Substitutions in a nanobody against a lipoyl-binding domain

The target is a lipoyl-binding domain-containing protein from Actinomycetota.

Target sequence: MAEAIIMPELGQTVSGGTITTWLVPVGGTIELGDPLLVVETDKTELEVESVAEGTVLRHCFPEGTEVESGTVIAYIGEDGEEVPTS

Starting nanobody, numbered sequentially along the chain: EVQLLESGGGLVQPGGSLRLSCAASGFTVEDYYMSWVRQAPGKGPEWVSGIYDRRGRRYYAASVKGRFTISRDNSKNTLYLQMNSLRAEDTAVYYCARSLKGTYWWNFDPRGQGTLVTVSS

Predicted starting complex, target first:
Amino acid sequence: MAEAIIMPELGQTVSGGTITTWLVPVGGTIELGDPLLVVETDKTELEVESVAEGTVLRHCFPEGTEVESGTVIAYIGEDGEEVPTS
Amino acid sequence: EVQLLESGGGLVQPGGSLRLSCAASGFTVEDYYMSWVRQAPGKGPEWVSGIYDRRGRRYYAASVKGRFTISRDNSKNTLYLQMNSLRAEDTAVYYCARSLKGTYWWNFDPRGQGTLVTVSS
């Protein structure tokens, strides 16, 4: 079953961030704790580490998108696994 | 000014190995997310592997994981791709690319002509 990845809490006064770089394209593999994307906030750039391992199945938003914490931003699972449409 | 020179391609049998090199000039490879991208005849570009900036975190497409290894030698400003257990579907022109911030791998900025890898018996 594909694991939904959410935009994490980025700081006590930060409600989300802008996805600046997807480090692993769809079809790339990722391990637990490895950076999956870079997010920019008003204060800094942060690497968001993956909480799942497997193949990146979907980026829910393109680079340049501002996304609130708690929003699903990616799906990770087995190569070829179907992902939720939303 | 910015140049990427790919080399090391050739004709190899299935199950064989090749090591590709990408000599960079005009910038420091360790400061950028560097990638290998390949393009098979009649197909669009396919990202193969990447190495993320100074920490050297390495990433692979599922189709090559366990068979290919990306690396770099910062003293020579050179990126490498060690390809083992080669298969016919690995046949492609291989490019190295410097990923620019705010772009996906499919917007990579290749500067070289690539190096052809042909896997055939």
């Amino acid at each position: 079953m594909a694991e939904a990845i959410i935009m994490p809490e980025l700081g006590q006064t930060v409600s989300g961030g802008t996805i600046t770089t997807w480090l692993v394209p769809v079809g790339g593999t990722i391990e637990l704790g490895d950076p999956l994307l870079v997010v920019e906030t008003d204060k800094t750039e942060l690497e968001v580490e993956s909480v799942a391992e497997g193949t990146v199945l979907r980026h829910c938003f393109p680079e340049g998108t501002e996304v609130e914490s708690g929003t699903v931003i990616a799906y990770i699972g087995e190569d070829g696994e179907e992902v939720p449409t939303s | 000014e910015v140049q990427l020179l790919e080399s090391g391609g050739g004709l190899v049998q299935p199950g064989g190995s090749l090591r590709l090199s990408c000599a960079a000039s005009g910038f420091t490879v360790e400061d950028y997310y560097m990638s290998w991208v390949r393009q098979a005849p009649g197909k669009g570009p396919e990202w193969v592997s990447g190495i993320y900036d100074r920490r050297g975190r390495r990433y692979y497409a599922a189709s090559v994981k366990g068979r290919f290894t990306i690396s770099r030698d910062n003293s020579k400003n050179t990126l490498y791709l060690q390809m083992n257990s080669l298969r016919a579907e690995d046949t492609a022109v291989y490019y190295c690319a410097r990923s620019l911030k705010g772009t996906y791998w499919w917007n990579f900025d290749p500067r070289g002509q690539g190096t052809l890898v042909t896997v055939s018996s």

No binding measurements enter this document; every structure and every effect is predicted.

Design 1. Should Y59->N be made in the binder's CDR2, recognition of the target is predicted to deteriorate sharply. Y59 lies against target V24 and I30 and hydrogen bonds to the backbone of target P35. With asparagine, no reliable bound arrangement emerges. The short amide probably can neither cover the hydrophobic pair nor reach that backbone. The starting design remains the incumbent.

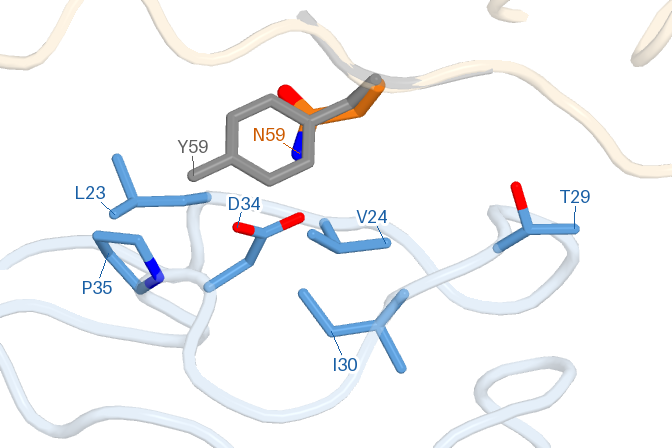
Y59->N overlaid on the earlier pose near target V24, I30 and P35, with the old side chain gray, the new one orange and target residues blue. In every panel, a dashed line is a polar contact in that particular model; the text counts only contacts that most of the models share.

Design 2. The binder is altered by D53->N in CDR2, and its predicted grip is thereby tightened. D53 holds a negative charge close to target E47. Asparagine, similar in size but neutral, hydrogen bonds to that glutamate, apparently turning a repulsion into an attraction. N53 is carried forward in the new incumbent.

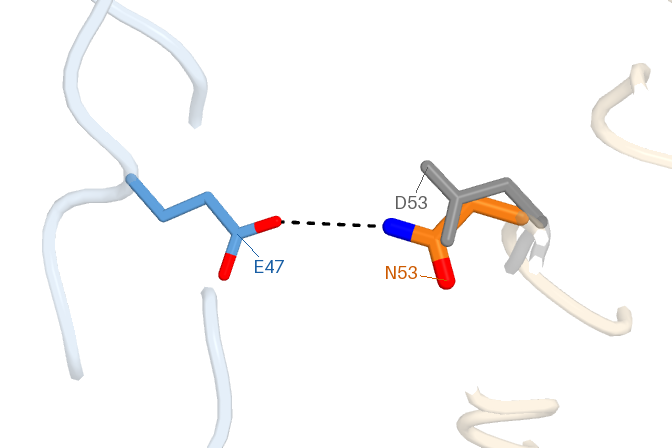
D53->N beside target E47.

Design 3. The T103->E mutant, changed in CDR3, is expected to bind about as well as the incumbent, which stays. T103 hydrogen bonds through its backbone to target E63, whereas E103 only grazes that residue. Binder Y104 also loses its packing against target W22. These losses do not explain the unchanged outcome.

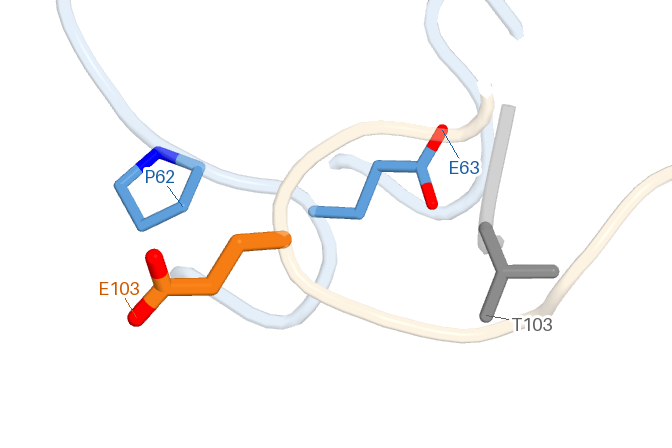
T103->E near target P62 and E63, with the old binder overlaid on the new pose.

Design 4. With Y52->E in CDR2 and K101->N in CDR3, predicted binding goes down steeply. Y52 rests against target L23 and E47 and hydrogen bonds to the latter, while K101 forms a salt bridge with target E45. The variant cannot be placed with confidence. Trading a ring for an acid beside E47 is a plausible cause, but the two effects are not separated.

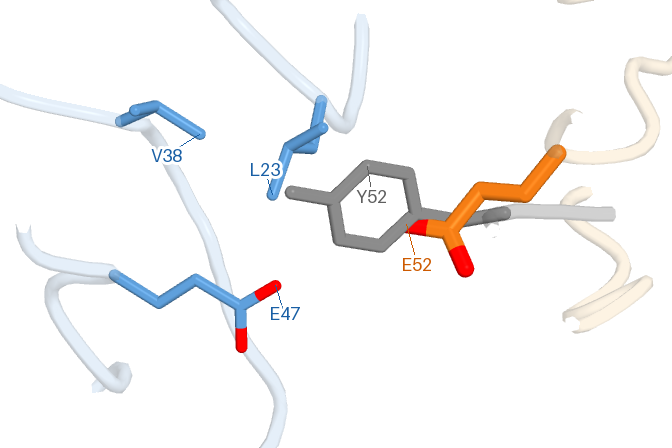
Y52->E near target L23, V38 and E47.

Design 5. If you make Y59->V in CDR2 and T103->N in CDR3, modelled binding falls far below the incumbent's. No dependable complex results. Valine is hydrophobic, but lacks both the ring that covers target V24 and I30 and the hydroxyl that reaches the backbone of target P35. T103 bonds to target E63 through its main chain, so position 59 seems the likelier source of the loss.

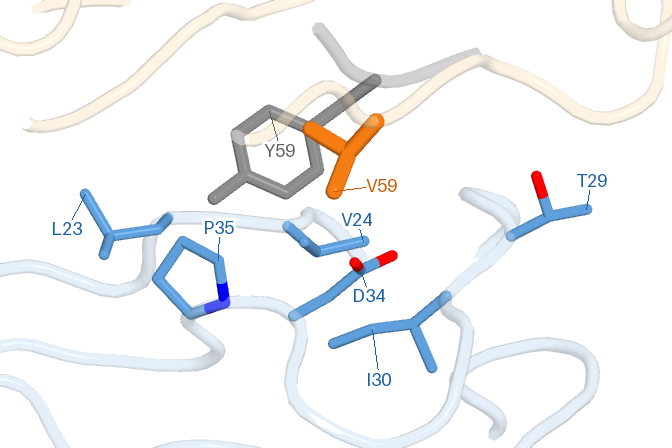
Y59->V near target V24, I30 and P35.

Design 6. Should N53->I, R55->T and Y59->L be made in CDR2, predicted recognition deteriorates greatly. The binder's placement becomes uncertain. Isoleucine cannot supply N53's side-chain hydrogen bond to target E47, threonine cannot replace R55's salt bridge to the same residue, and leucine has no hydroxyl for the backbone of target P35. Any of these could contribute.

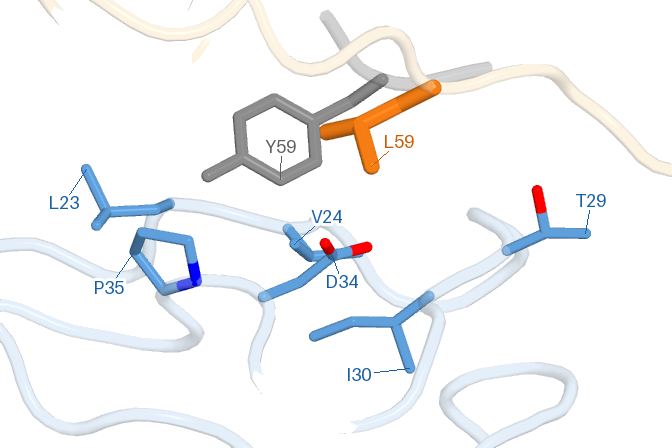
Y59->L near target V24, I30 and P35.

Design 7. The binder is altered by Y59->V in CDR2, with K101->Y and Y104->W in CDR3. Its computed grip is greatly loosened. In the incumbent, Y59 covers target V24 and I30, K101 pairs with target E45, and Y104 lies against target W22 and E63 while hydrogen bonding to target H59. The variant has no trustworthy pose. It shares V59 with design 5, so the new CDR3 rings need not be responsible.

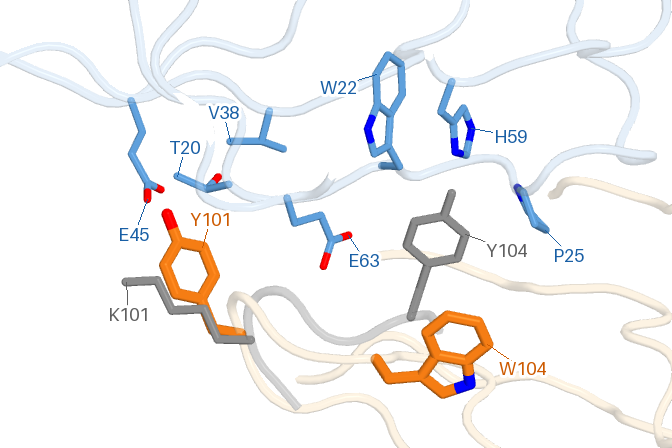
Y104->W and K101->Y overlaid on the earlier pose near target W22, E45, H59 and E63.

Design 8. The mutant with Y52->L in CDR2 and G102->A and Y104->F in CDR3 is predicted to bind far less avidly than the incumbent. No bound position is well defined. The substitutions remove the hydroxyls available to target E47 and H59, and add a methyl where G102 skims target T20, T21 and E63. Lost hydrogen bonds and a less flexible loop are both possible causes.

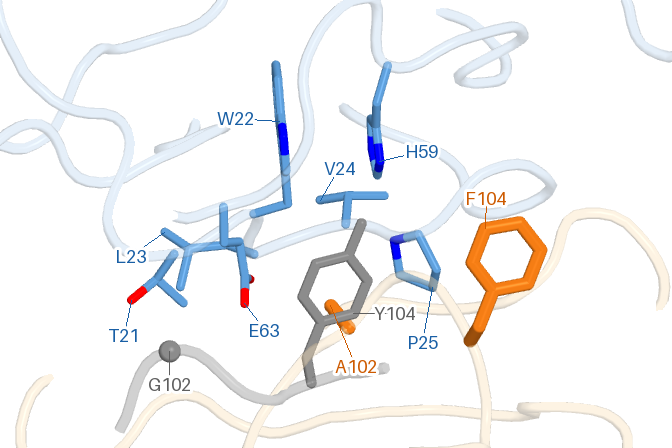
Y104->F and G102->A overlaid on the earlier pose near target T21, W22, H59 and E63.

Design 9. What happens with Y33->F, Y52->G and G102->N, one in each CDR, is that predicted binding drops steeply. Y33 lies against target L23 and hydrogen bonds to its backbone, a bond phenylalanine cannot make. G52 offers no side chain to target L23 or E47, and N102 adds bulk at a lightly touching position. The complex is too uncertain to say which matters most.

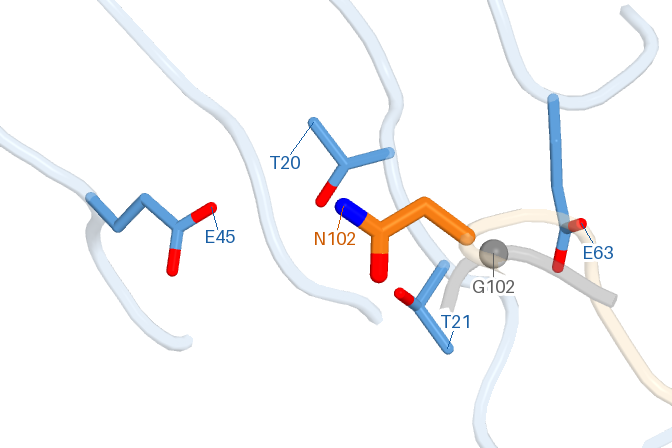
G102->N overlaid on the earlier pose near target T20, T21, E45 and E63.

Design 10. If you make R57->Q in CDR2 with G102->R and Y104->F in CDR3, predicted binding goes down. R57 forms a salt bridge with target D34 and leans on target P35; Q57 packs against and hydrogen bonds to D34 alone. R102 only brushes target T20, E40 and E63. F104 keeps none of the tyrosine's steady contacts with target W22, H59 and E63. The new arginine apparently does not compensate for these losses.

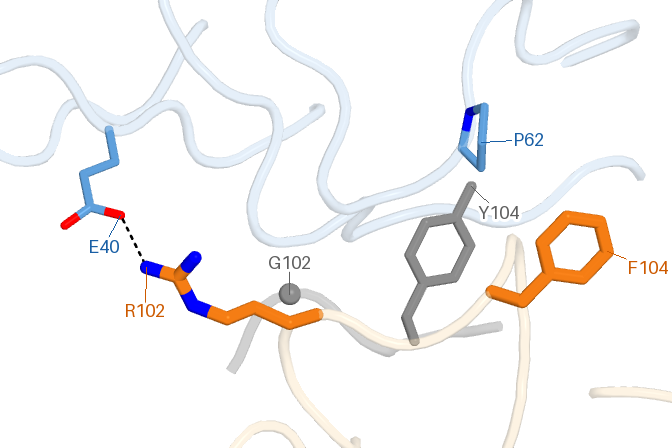
Y104->F and G102->R with target E40 and P62, the old binder overlaid on the new pose.

Design 11. Should Y52->F in CDR2 and T103->N in CDR3 be made, recognition is expected to deteriorate. F52 still rests against target L23 and E47 but loses the hydrogen bond to E47. N103 keeps the backbone bond to target E63, while binder Y104 stops packing against target W22. That packing loss is tolerated in design 3, which points toward the missing hydroxyl without isolating it.

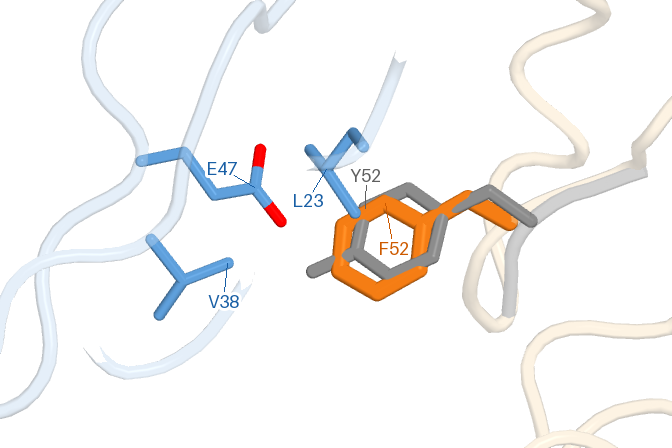
Y52->F near target L23, V38 and E47.

Design 12. The binder is altered by R57->Y in CDR2 and K101->H in CDR3, and its predicted grip is greatly tightened. Y57 gives up the salt bridge to target D34 and lies against both D34 and P35. H101 loses the bridge to target E45 and merely grazes target T21, and binder T103 loses its backbone bond to target E63. A ring spread over the D34 and P35 loop may outweigh these losses, though neither substitution is tested alone. Both join N53 in the new incumbent.

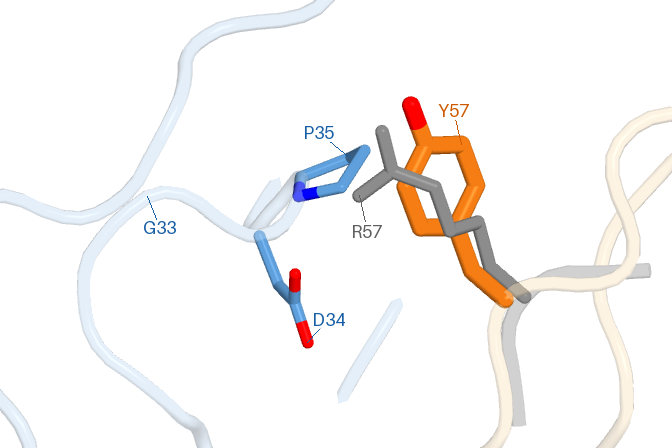
R57->Y near target G33, D34 and P35.

Design 13. The mutant with T28->N in CDR1 and S99->G and T103->E in CDR3 is expected to bind much as the incumbent does. Binder positions 28 and 99 make no lasting target contact before or after. Position 103 gives up only a faint touch on target E63. Little changes at the interface, and none of the three is kept.

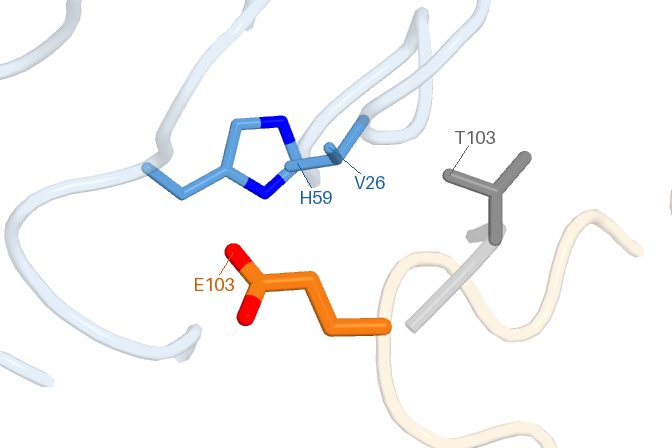
T103->E near target V26 and H59, with the old binder overlaid on the new pose.

Design 14. With Y57->H in CDR2 and H101->G and W106->Y in CDR3, computed binding goes down. H57 still meets target P35 but no longer covers target D34. G101, like the histidine, only brushes target T21, and now E63 too. Y106 lightly touches target V26, where W106 has no stable contact. Reduced coverage by the smaller ring at 57 is a reasonable but unisolated explanation.

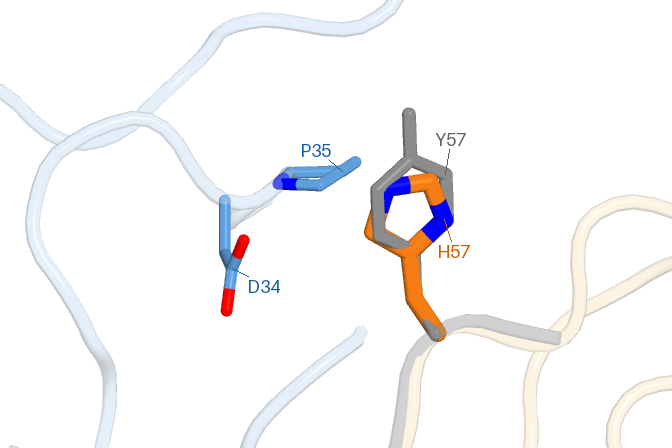
Y57->H beside target D34 and P35.

Design 15. If you make L100->V in CDR3, predicted binding stays about where it is. Neither side chain holds a contact with the target. Binder G102 gains a backbone hydrogen bond to target E63 without evident benefit, and design 12 remains the incumbent.

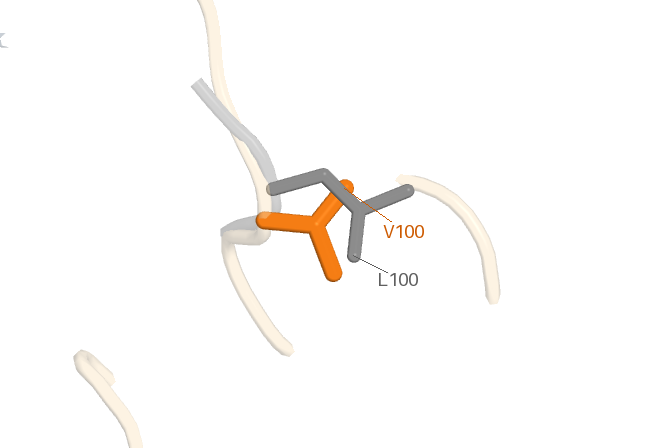
L100->V, with no target residue near enough to draw.

Design 16. Should S99->G, L100->V and T103->E be made together in CDR3, recognition is predicted to improve. Position 99 stays out of contact, but position 100 now settles against target L23 and P25. Where T103 skims target E63, E103 lies against target V26 and H59 and hydrogen bonds to the histidine. These substitutions bring no gain when split between designs 13 and 15, which suggests cooperation, perhaps with glycine letting the loop seat both side chains. All three enter the new incumbent.

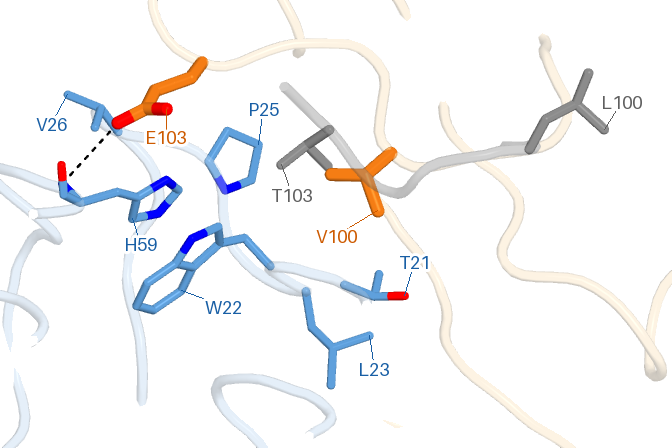
T103->E and L100->V near target L23, P25, V26 and H59, with the old binder overlaid on the new pose.

Design 17. The binder is altered by Y33->M in CDR1, and its modelled grip is greatly loosened. Methionine preserves packing against target L23 but not the hydrogen bond to its backbone. Binder E103 also loses its packing and hydrogen bond with target H59, while framework K65 gains contact with target T29. Hydrophobic contact alone seems insufficient here, and the tyrosine may also help position CDR3.

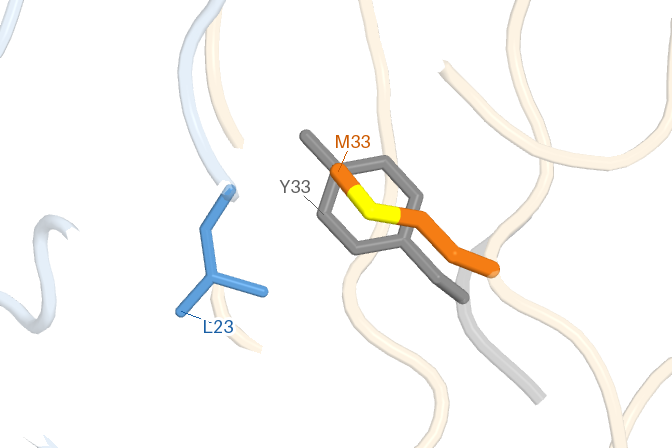
Y33->M beside target L23.

Design 18. The Y33->V mutant is predicted to bind far less avidly than the incumbent. This time no credible complex is obtained. Valine, like methionine, lacks the ring and hydroxyl that Y33 presents to target L23, and its shorter reach may cost the packing as well.

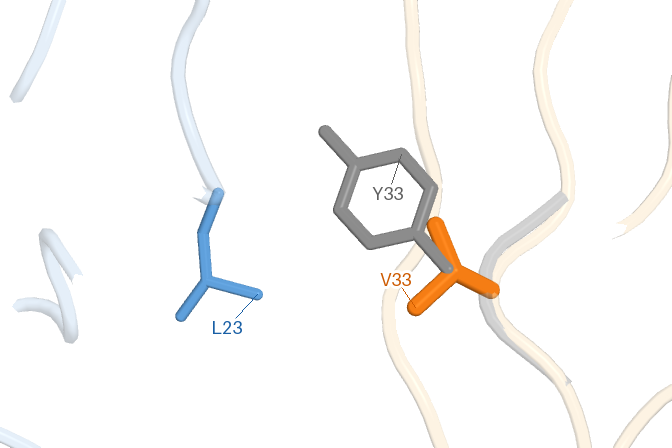
Y33->V overlaid on the earlier pose beside target L23.

Design 19. What happens with Y52->W and Y59->Q in CDR2 and V100->L in CDR3 is that predicted binding falls sharply. In the incumbent, Y52 meets target L23, P35 and E47, Y59 meets target V24, I30 and P35, and V100 meets target L23 and P25. The new contacts cannot be assigned reliably. Extra bulk at 52, a missing ring at 59 or the return to leucine at 100 could each disturb the fit.

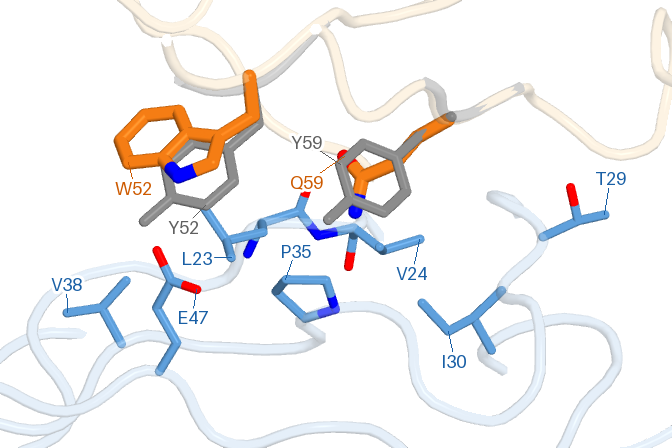
Y52->W and Y59->Q overlaid on the earlier pose near target L23, V24, I30, P35 and E47.

The best binder overall is design 16, carrying D53->N, R57->Y, S99->G, L100->V, K101->H and T103->E. It is predicted to bind far better than the start, with a confidently modelled interface.

Final sequence: EVQLLESGGGLVQPGGSLRLSCAASGFTVEDYYMSWVRQAPGKGPEWVSGIYNRRGYRYYAASVKGRFTISRDNSKNTLYLQMNSLRAEDTAVYYCARGVHGEYWWNFDPRGQGTLVTVSS

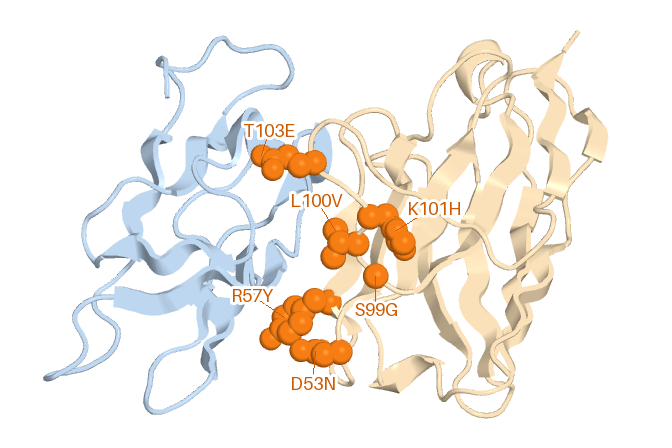
The whole final complex, with the target pale blue, the binder pale orange and side chains that differ from the start as orange spheres.

Against this target, the predictions favor tyrosines that combine packing with a hydrogen bond: binder Y33 at target L23, Y52 at target L23, P35 and E47, and Y59 at target V24, I30 and the P35 backbone. Every design replacing one of them fares worse. Single substitutions support this for 33 and 59, while 52 is only changed in combination. Framework W47, Y60, A62 and K65 add contacts along target P25 to E31, but are never varied.

Around target E47, the predictions favor hydrogen bond donors, with neutral N53 alongside the salt bridge from R55. Salt bridges elsewhere appear dispensable, since Y57 over target D34 and P35, together with H101, does better than the original arginine and lysine. In CDR3 they favor a set: glycine at 99, a compact hydrophobic valine at 100 against target L23 and P25, and glutamate at 103 reaching target V26 and H59. They disfavor an acid beside target E47, and any of the tested replacements that strips the ring or hydroxyl from binder positions 33, 52 and 59.